# Design review: an antibody Fv against a putative bacterial zinc protease domain

The target is a putative ATP-dependent zinc protease domain-containing protein from Bacteria, and the sequence used may be one domain of it.

Target sequence: MPTNPNPPIVIGWLEKVAFPVWGIKRIVAKIDTGAKTSSIHAENIVEREDGQIEFDVVTSQSERKKDDKLVHIVTPYIRKTSVRSSSGRAQNRYVVKTVMTLGGVEKEIEITLSSRKKMLRRVLIGRTTLSGSFIVDVSQKHIA

Starting antibody Fv, heavy chain (H:) then light chain (L:), each numbered sequentially: VH: EVKLQESGPSLVKPSQTLSLTCSVTGDSITRGLNSWIRQFPGNRLEYMGFVDYDGKTYYNPSLKSRISITRDTSKNQYYLDLNSVTTEDTAVYYCANRLLSYWGQGTTVTVSS VL: DIELTQSPATLSVTPGNSVSISCRASQSLTHGNGIKLLFWYQQKSHESPRLLIKYASELESGIPSRFSGSGSGTDFTLSINSVETEDLAVYFCQQGLGNPWTFGGGTKLEIK

The predicted pose of the binder on its target:
């Protein structure tokens, strides 16, 4: 437990993040201390026999949804897990590792792939990603 | 309505461990930072440390050899243990959460033989 | 440690007049993302501190509009327009940039 570093940076409940390993430079994320784990909306999820998983992430080139692009990713999954959504339903989901950049902080994270028909936000950042690195002020947005 | 309440002994002997509990209602302790602050005679405030969303702790370096902040999420409580106290640890102890937005009422702890 | 020096230590004012309280930091409190990590608290006798101002200038919900904060870098000010008798308290600044977080020594506002 470090005691010399400054306290983690302050961020709001809605921030822009990057996933540089996936080539995603900017995507809006909900910062949600009510969720334990992070998740990202993914489409066309296919598990391969070799332990890899293929999927597409919907990104935006602009603030308009009509400019969305798909980024295709093939990566090992670390595990399948059961996750309880905000609606209370449990589903099996794949967990992958990637690198996230938020507020100038670069962090290796675990993130769960979601295939639900509609998410309010494409990326949700939960407590296990936030712990040790960020302080959340729920009264603020886009301050990072 | 977030409310915090400190509890624990008001008198502790030198060299013993000071142990306090913060009971939180109105919100889950996992949603924010959970801090301990103390106020010495003469009004000086000292930030002691916090425990975060997933149990990671940050301590004031001046206390790091003696302090432990822990939690029990099922009881929605978090705790302060301060080892090897001296009369200089006599203070009012507060728990607070988030960015020090909600504070408990404080509990006076006297360290005396 | 980042030191916060408050001045004056004690301030006496007639109700209806305005006052300002200074907080000076030993280093800039602006984070790399532009956020000013300076906070102001009010503590009435026998009470816990109450958050008034966050991020140097943002009024906390429920705090009367006669309170305001300003400043940047190392110099910050808490202002109270038209002081009321219930404003009798000690006022503290606090920085959230460095480990540990630190408080100023306090400014006692007396009403008379």
């Amino acid at each position: 437990m470090p005691t010399n570093p400054n306290p983690p940076i302050v961020i709001g409940w809605l921030e822009k993040v990057a996933f540089p390993v996936w080539g995603i430079k900017r995507i809006v994320a909900k910062i949600d201390t009510g969720a334990k784990t992070s998740s990202i909306h993914a489409e066309n999820i296919v598990e391969r026999e070799d332990g890899q998983i293929e999927f597409d992430v919907v990104t935006s080139q602009s603030e308009r949804k009509k400019d969305d692009k798909l980024v295709h990713i093939v990566t090992p999954y670390i595990r399948k897990t059961s996750v309880r959504s905000s609606s209370g339903r449990a589903q099996n989901r794949y967990v992958v590792k990637t690198v996230m950049t938020l507020g100038g902080v670069e962090k290796e994270i675990e993130i769960t792939l979601s295939s639900r028909k509609k998410m309010l936000r494409r990326v949700l950042i939960g407590r296990t990603t936030l712990s040790g690195s960020f302080i959340v002020d729920v009264s603020q947005k886009h301050i990072a | 309505e977030v409310k915090l309440q400190e509890s624990g002994p008001s008198l502790v002997k030198p060299s013993q461990t000071l142990s306090l509990t913060c009971s939180v209602t109105g919100d889950s302790i996992t949603r924010g930072l959970n801090s301990w602050i103390r106020q010495f005679p003469g009004n000086r405030l000292e930030y002691m440390g916090f425990v975060d969303y997933d149990g990671k702790t940050y301590y004031n370096p001046s206390l790091k050899s003696r302090i432990s902040i822990t939690r029990d999420t099922s009881k929605n409580q978090y705790y302060l243990d301060l080892n090897s106290v001296t009369t200089e640890d006599t203070a009012v102890y507060y728990c607070a959460n988030r960015l020090l937005s909600y504070w408990g009422q404080g509990t006076t702890v006297t360290v005396s033989s | 440690d980042i030191e916060l020096t408050q001045s004056p230590a004690t301030l006496s004012v007639t109700p209806g007049n305005s006052v300002s309280i200074s907080c000076r930091a030993s280093q800039s409190l602006t984070h790399g993302n532009g956020i000013k990590l300076l906070f102001w608290y009010q503590q009435k006798s026998h009470e816990s501190p109450r958050l008034l101002i966050k991020y140097a200038s943002e009024l906390e919900s429920g705090i009367p509009s006669r309170f305001s904060g300003s400043g940047s870098g190392t110099d910050f000010t808490l202002s109270i327009n038209s002081v009321e008798t219930e404003d009798l308290a000690v006022y503290f600044c606090q920085q959230g940039l460095g480990n540990p977080w630190t408080f100023g020594g306090g400014t006692k506002l007396e009403i008379k």

Every structure and every verdict on binding here is computed, not measured.

## 1. H:Y53M

H:Y53 sits in CDR-H2. Its ring lies against the target's T33, R127 and L130, and its side chain hydrogen-bonds to the backbone of V136. The change puts a flexible, unbranched methionine there.

The H:Y53M change seems to hurt, and the predicted loss is large. The starting design stays the current lead. The model finds no placement of the variant it can trust, so there are no new contacts to read. A likely reason is that methionine has neither the aromatic ring nor the hydroxyl of tyrosine.

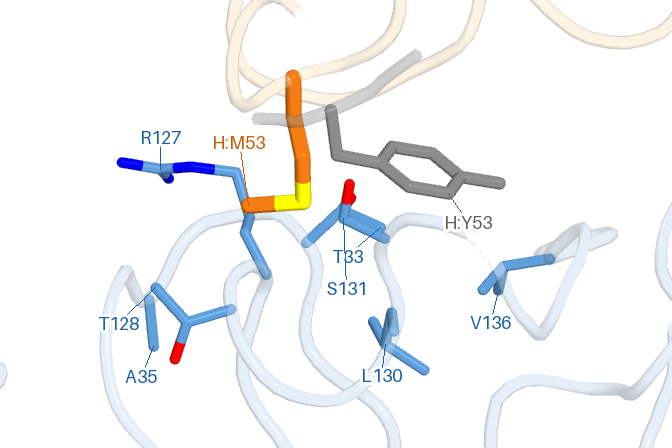
H:Y53M, with the old side chain in gray, the new one in orange and the target's T33, A35, R127, T128, L130, S131 and V136 in blue. Throughout, dashed lines are the polar contacts of just the one model drawn; a bond that most other predictions lack is treated as absent in the text.

## 2. H:G32N

H:G32 is in CDR-H1, between two residues that do touch the target, but it has no lasting contact of its own. The change gives this bare position a polar side chain.

When you put H:G32N into the binder, predicted affinity for the target rises. The variant becomes the current lead. The asparagine makes no steady contact either, so the contacts don't explain the gain.

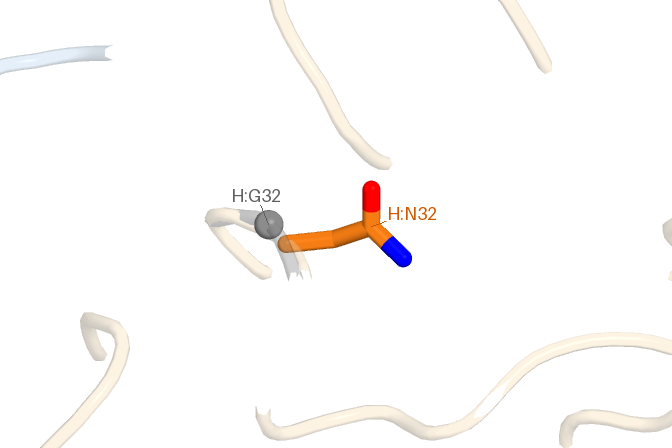
H:G32N in CDR-H1, with no target residue close enough to be drawn.

## 3. L:I35R with L:N99L

Two light-chain positions change together. L:I35, in CDR-L1, rests against the target's I143. L:N99, in CDR-L3, has no steady contact. The first swaps a greasy side chain for a long, charged one; the second swaps a polar side chain for a greasy one.

The effect of the pair on predicted binding is positive, and it becomes the current lead. L:R35 keeps its place against I143 and adds a hydrogen bond to Q140, while L:L99 now lies against P8. The binder also shifts, and L:K54 loses its salt bridge with D137. The new contacts probably outweigh that loss, since arginine can offer both polar and nonpolar surface, but the two changes are not separated.

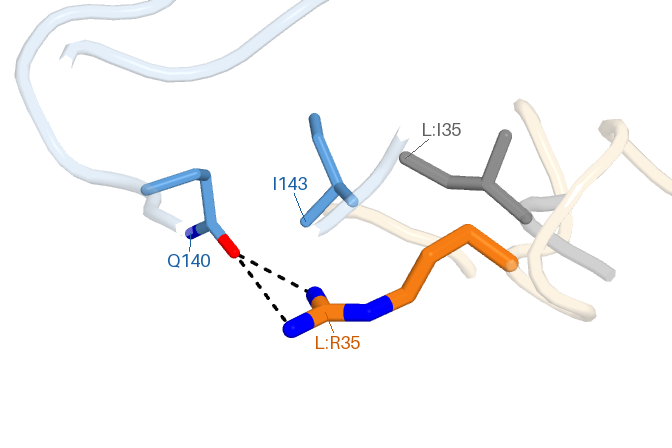
L:I35R in CDR-L1, near the target's Q140 and I143.

## 4. L:S57K with L:L97G

L:S57 in CDR-L2 and L:L97 in CDR-L3 both lack steady contact with the target. One change adds a positive charge, and the other removes a whole side chain.

Consider the pair. Relative to the current lead, the predicted affinity is neither raised nor lowered, and the lead is kept. Neither new residue finds a contact, which fits positions that seem to lie outside the working interface.

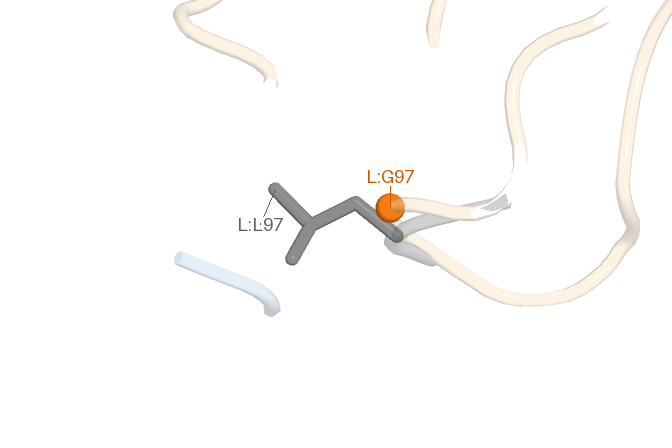
L:L97G in CDR-L3, with no target residue close enough to be drawn.

## 5. H:Y53W

In the current lead, H:Y53 lies against T33, R127 and V136 of the target and still hydrogen-bonds to the backbone of V136. Tryptophan keeps an aromatic side chain there but makes it larger and removes the hydroxyl.

According to the structural model, H:Y53W sharply decreases binding to the target, and the lead is unchanged. Again no reliable placement emerges. Aromaticity alone is apparently not enough; the extra bulk, the missing hydroxyl or both may be to blame.

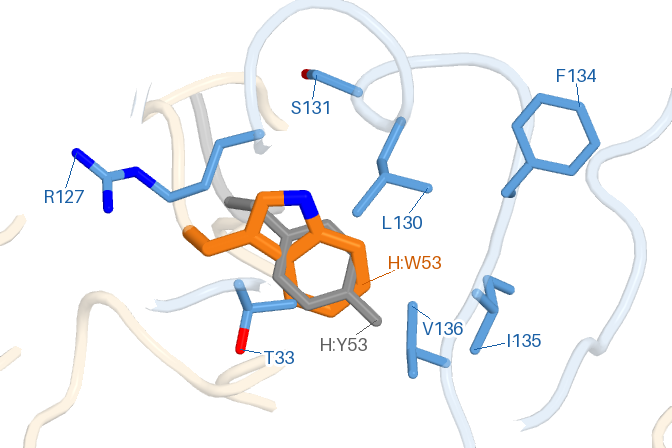
H:Y53W, with the target's T33, R127, L130, S131, F134, I135 and V136.

## 6. H:R98G

H:R98, in CDR-H3, only grazes the target's V138. Glycine removes its long, charged side chain.

The variant is set against the current lead, and its predicted binding is found to be indistinguishable, so the lead stands. H:G98 makes no steady contact. Elsewhere, L:K54 regains its salt bridge with D137, while L:H31 and L:N33 lose hydrogen bonds to the backbones of V10 and H142. These shifts may roughly cancel.

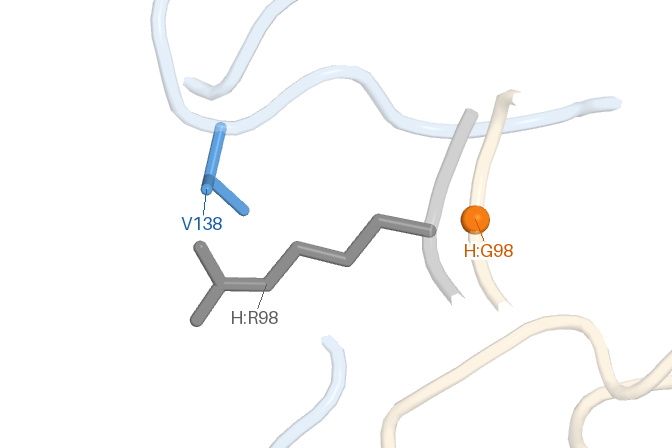
H:R98G in CDR-H3, beside the target's V138.

## 7. L:G34K with L:G96L

Both positions start as glycine. L:G34, in CDR-L1, has no steady contact, and L:G96, in CDR-L3, just brushes the target's V10. One gains a charged side chain, the other a greasy one.

The paired change seems to do nothing to predicted binding, and the current lead is retained. L:K34 finds no partner, and L:L96 is still only marginally near V10. H:L99 loses its packing against V10, and L:H31 its hydrogen bond to that residue's backbone, apparently at little cost.

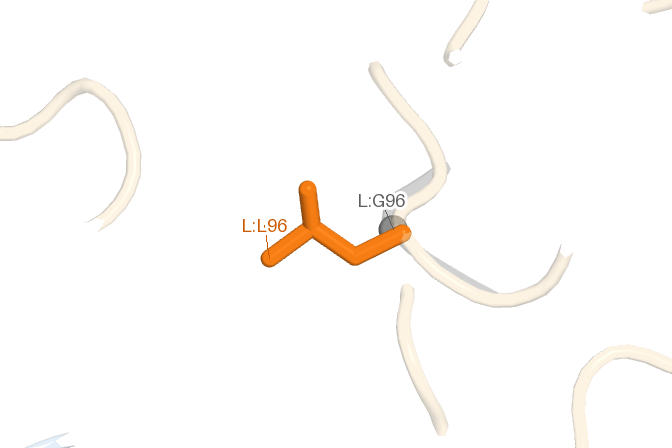
L:G96L in CDR-L3, with no target residue close enough to be drawn.

## 8. H:L33A

H:L33, in CDR-H1, rests against the target's I135, one greasy side chain on another. Alanine stays nonpolar but is much smaller.

When you put H:L33A into the binder, predicted affinity for the target falls, and the lead is not replaced. H:A33 scarcely reaches I135. H:F50 moves against that isoleucine, and L:N33 loses its hydrogen bond to the backbone of H142. The likely reason is lost nonpolar contact that H:F50 does not fully make up.

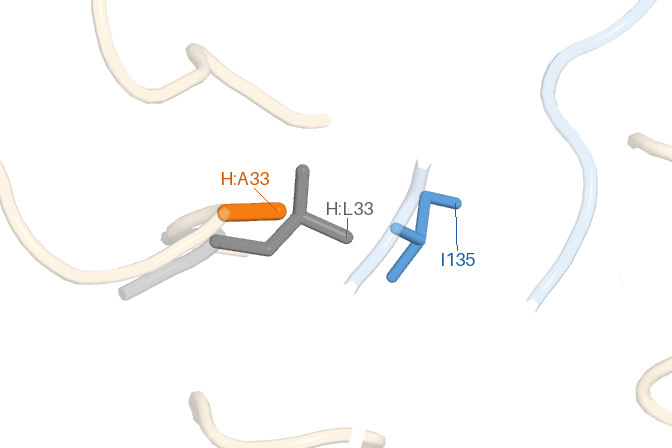
H:L33A in CDR-H1, facing the target's I135.

## 9. L:G96L with L:L97G

These neighbors in CDR-L3 in effect trade side chains: L:G96, at the edge of V10, becomes leucine, and L:L97, without steady contact, becomes glycine.

The effect of the pair on predicted binding is neutral, and the current lead carries on. L:L96 still makes only slight contact with V10, and L:G97 makes none. H:L99 again gives up its packing against V10. Moving the leucine one place along apparently brings it no useful partner.

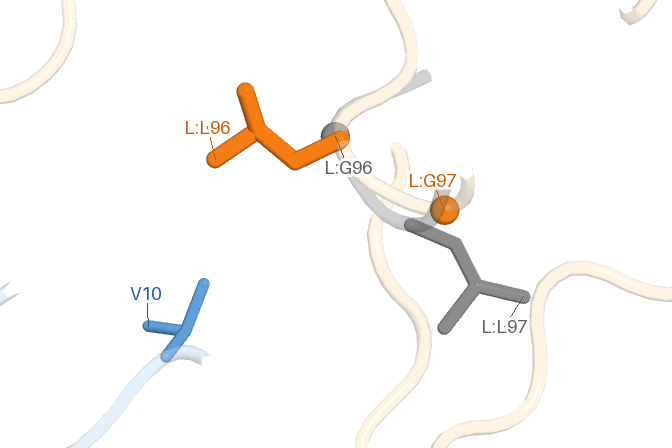
L:G96L and L:L97G, near the target's V10.

## 10. H:Y53L with L:R35V

H:Y53 has the contacts described for the current lead, with T33, R127 and V136. L:R35 hydrogen-bonds to Q140 and lies against I143. Both become smaller, purely nonpolar residues.

Consider the two together. Relative to the current lead, the predicted affinity is lowered by a wide margin, and the lead holds its place. H:L53 keeps only R127, and L:V35 keeps I143 but not Q140. H:R31 also loses its backbone hydrogen bond to T33. Leucine cannot replace tyrosine's hydrogen bond, a plausible part of the loss, though the pair doesn't show how much each change costs.

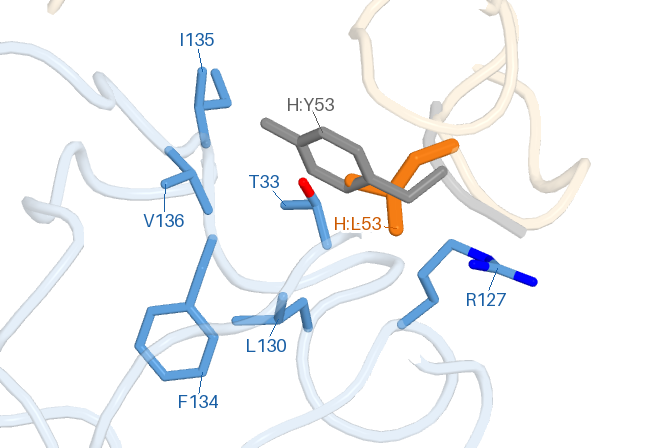
H:Y53L, with the target's T33, R127, L130, F134, I135 and V136.

## 11. H:Y53I with H:Y58H

Both changes are in CDR-H2. H:Y53 makes the contacts already described, while H:Y58 has no steady contact in the current lead. Isoleucine brings a branched, greasy side chain, and histidine a smaller, more polar ring.

According to the structural model, the pair decreases binding to the target by a large amount, and the lead survives. H:I53 still lies against T33, R127 and L130, but the hydrogen bond to V136 is gone. H:H58 touches nothing steadily. The missing hydrogen bond is the likeliest clue, though H:Y58H cannot be excluded as a contributor.

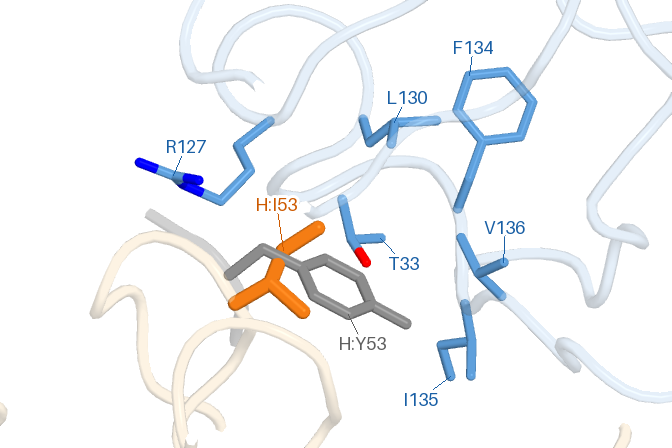
H:Y53I, with the target's T33, R127, L130, F134, I135 and V136.

## 12. H:K56H with L:L99W

H:K56, in CDR-H2, rests against the target's G132, and L:L99, in CDR-L3, against P8. The first becomes a shorter ring, the second a much larger one.

The variant is set against the current lead, and its predicted binding is found to be inferior; the lead is kept. H:H56 has only a faint touch on S131, and L:W99 on P7. H:Y58 gains packing on N4 and P8, which evidently does not compensate. Both replacements may fit their sites poorly, but neither can be blamed alone.

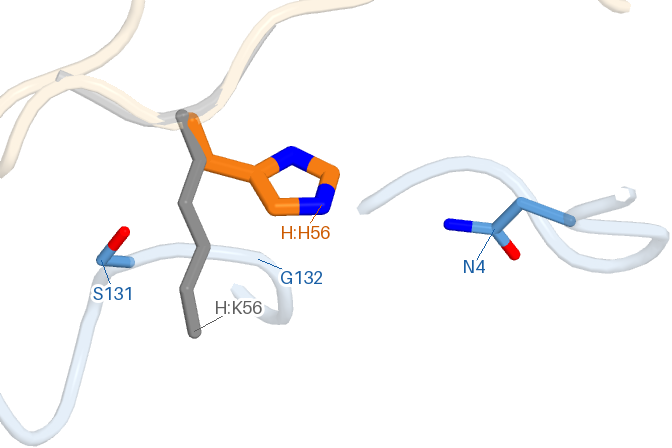
H:K56H in CDR-H2, with the target's N4, S131 and G132.

## 13. H:T30S with H:Y53I

H:T30, in CDR-H1, lies against the target's R127, which H:Y53 also touches. Serine is threonine without its methyl group, and isoleucine takes the tyrosine's place.

The pair seems to hurt, with a large predicted loss, and the current lead remains. H:S30 makes only slight contact with T33 and R127. H:I53 packs against R127 and L130 without the hydrogen bond to V136. That lost bond is again a reasonable suspect, but the serine's share is unknown.

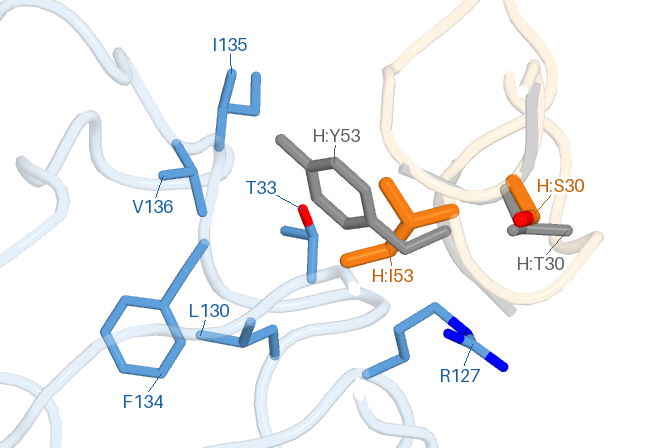
H:T30S and H:Y53I, with the target's T33, R127, L130, F134, I135 and V136.

## 14. H:R98G with L:G96L

This variant joins two changes already seen apart: H:R98, at the margin of V138, becomes glycine, and L:G96, at the margin of V10, becomes leucine.

When you put both into the binder, predicted affinity for the target rises, and the variant becomes the current lead. Neither new residue makes a firm contact. Instead, H:F50 now packs on P8, H:Y53 on I135 and L:H31 on I9, while H:L99 lets go of V10. A slightly different seating of the binder may explain the gain, but the contacts don't settle it.

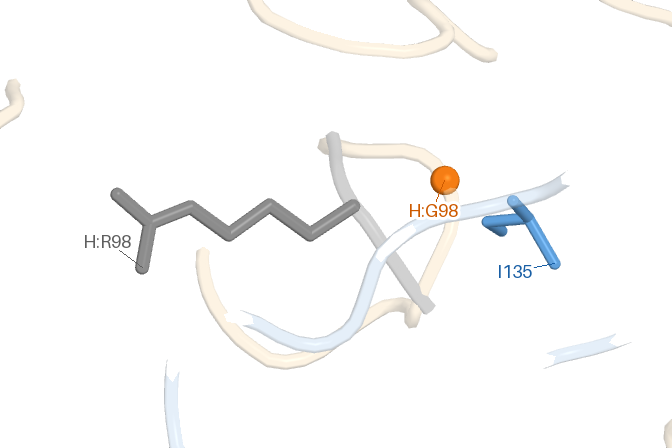
H:R98G in CDR-H3, near the target's I135.

## The resulting design

The last variant is the best overall. It carries H:G32N, H:R98G, L:I35R, L:G96L and L:N99L, and is predicted to bind far better than the starting design.

Final design: VH: EVKLQESGPSLVKPSQTLSLTCSVTGDSITRNLNSWIRQFPGNRLEYMGFVDYDGKTYYNPSLKSRISITRDTSKNQYYLDLNSVTTEDTAVYYCANGLLSYWGQGTTVTVSS VL: DIELTQSPATLSVTPGNSVSISCRASQSLTHGNGRKLLFWYQQKSHESPRLLIKYASELESGIPSRFSGSGSGTDFTLSINSVETEDLAVYFCQQLLGLPWTFGGGTKLEIK

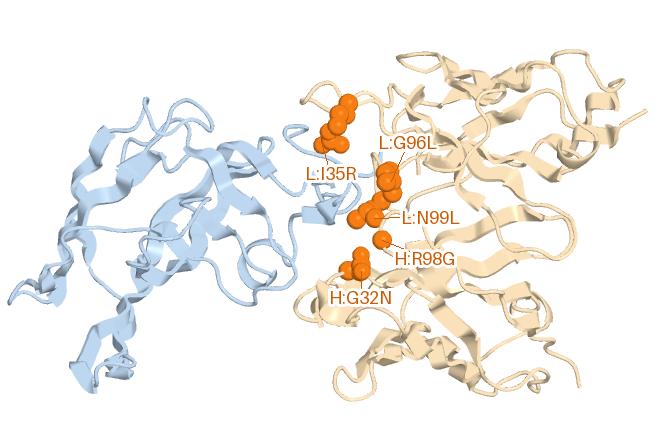
The whole final complex, target in pale blue and binder in pale orange, with the side chains that differ from the start as orange spheres.

## What this target wants from a binder

The predictions favor keeping tyrosine at H:53 above all. It reaches T33, R127, L130 and I135 and hydrogen-bonds to the backbone of V136. Methionine and tryptophan each fail badly alone, and leucine and isoleucine fail in pairs, so both greasy substitutes and a larger ring are best avoided.

Around I135 the target favors nonpolar side chains. H:L33 should stay larger than alanine; H:L99 packs there too, but was never varied. At L:99, leucine suits the prolines P7 and P8, while tryptophan appears only in a weaker pair. Lysine at H:56 is the safer choice over histidine, with the same doubt.

Polar partners line the rest of the site. H:D52 meets S131 and G132, L:Y55 and L:K54 meet D137, and L:E58 meets Q140. These were not varied, so keeping them is prudent rather than proven. Arginine at L:35 arrived in a favorable pair, but its hydrogen bond to Q140 is absent from the final model, leaving packing on I143.

Positions without firm contacts still deserve attention. H:G32N helps for no visible reason, and H:R98G helps only alongside L:G96L. By contrast, the changes tried at L:34, L:57 and L:97 bring no predicted benefit.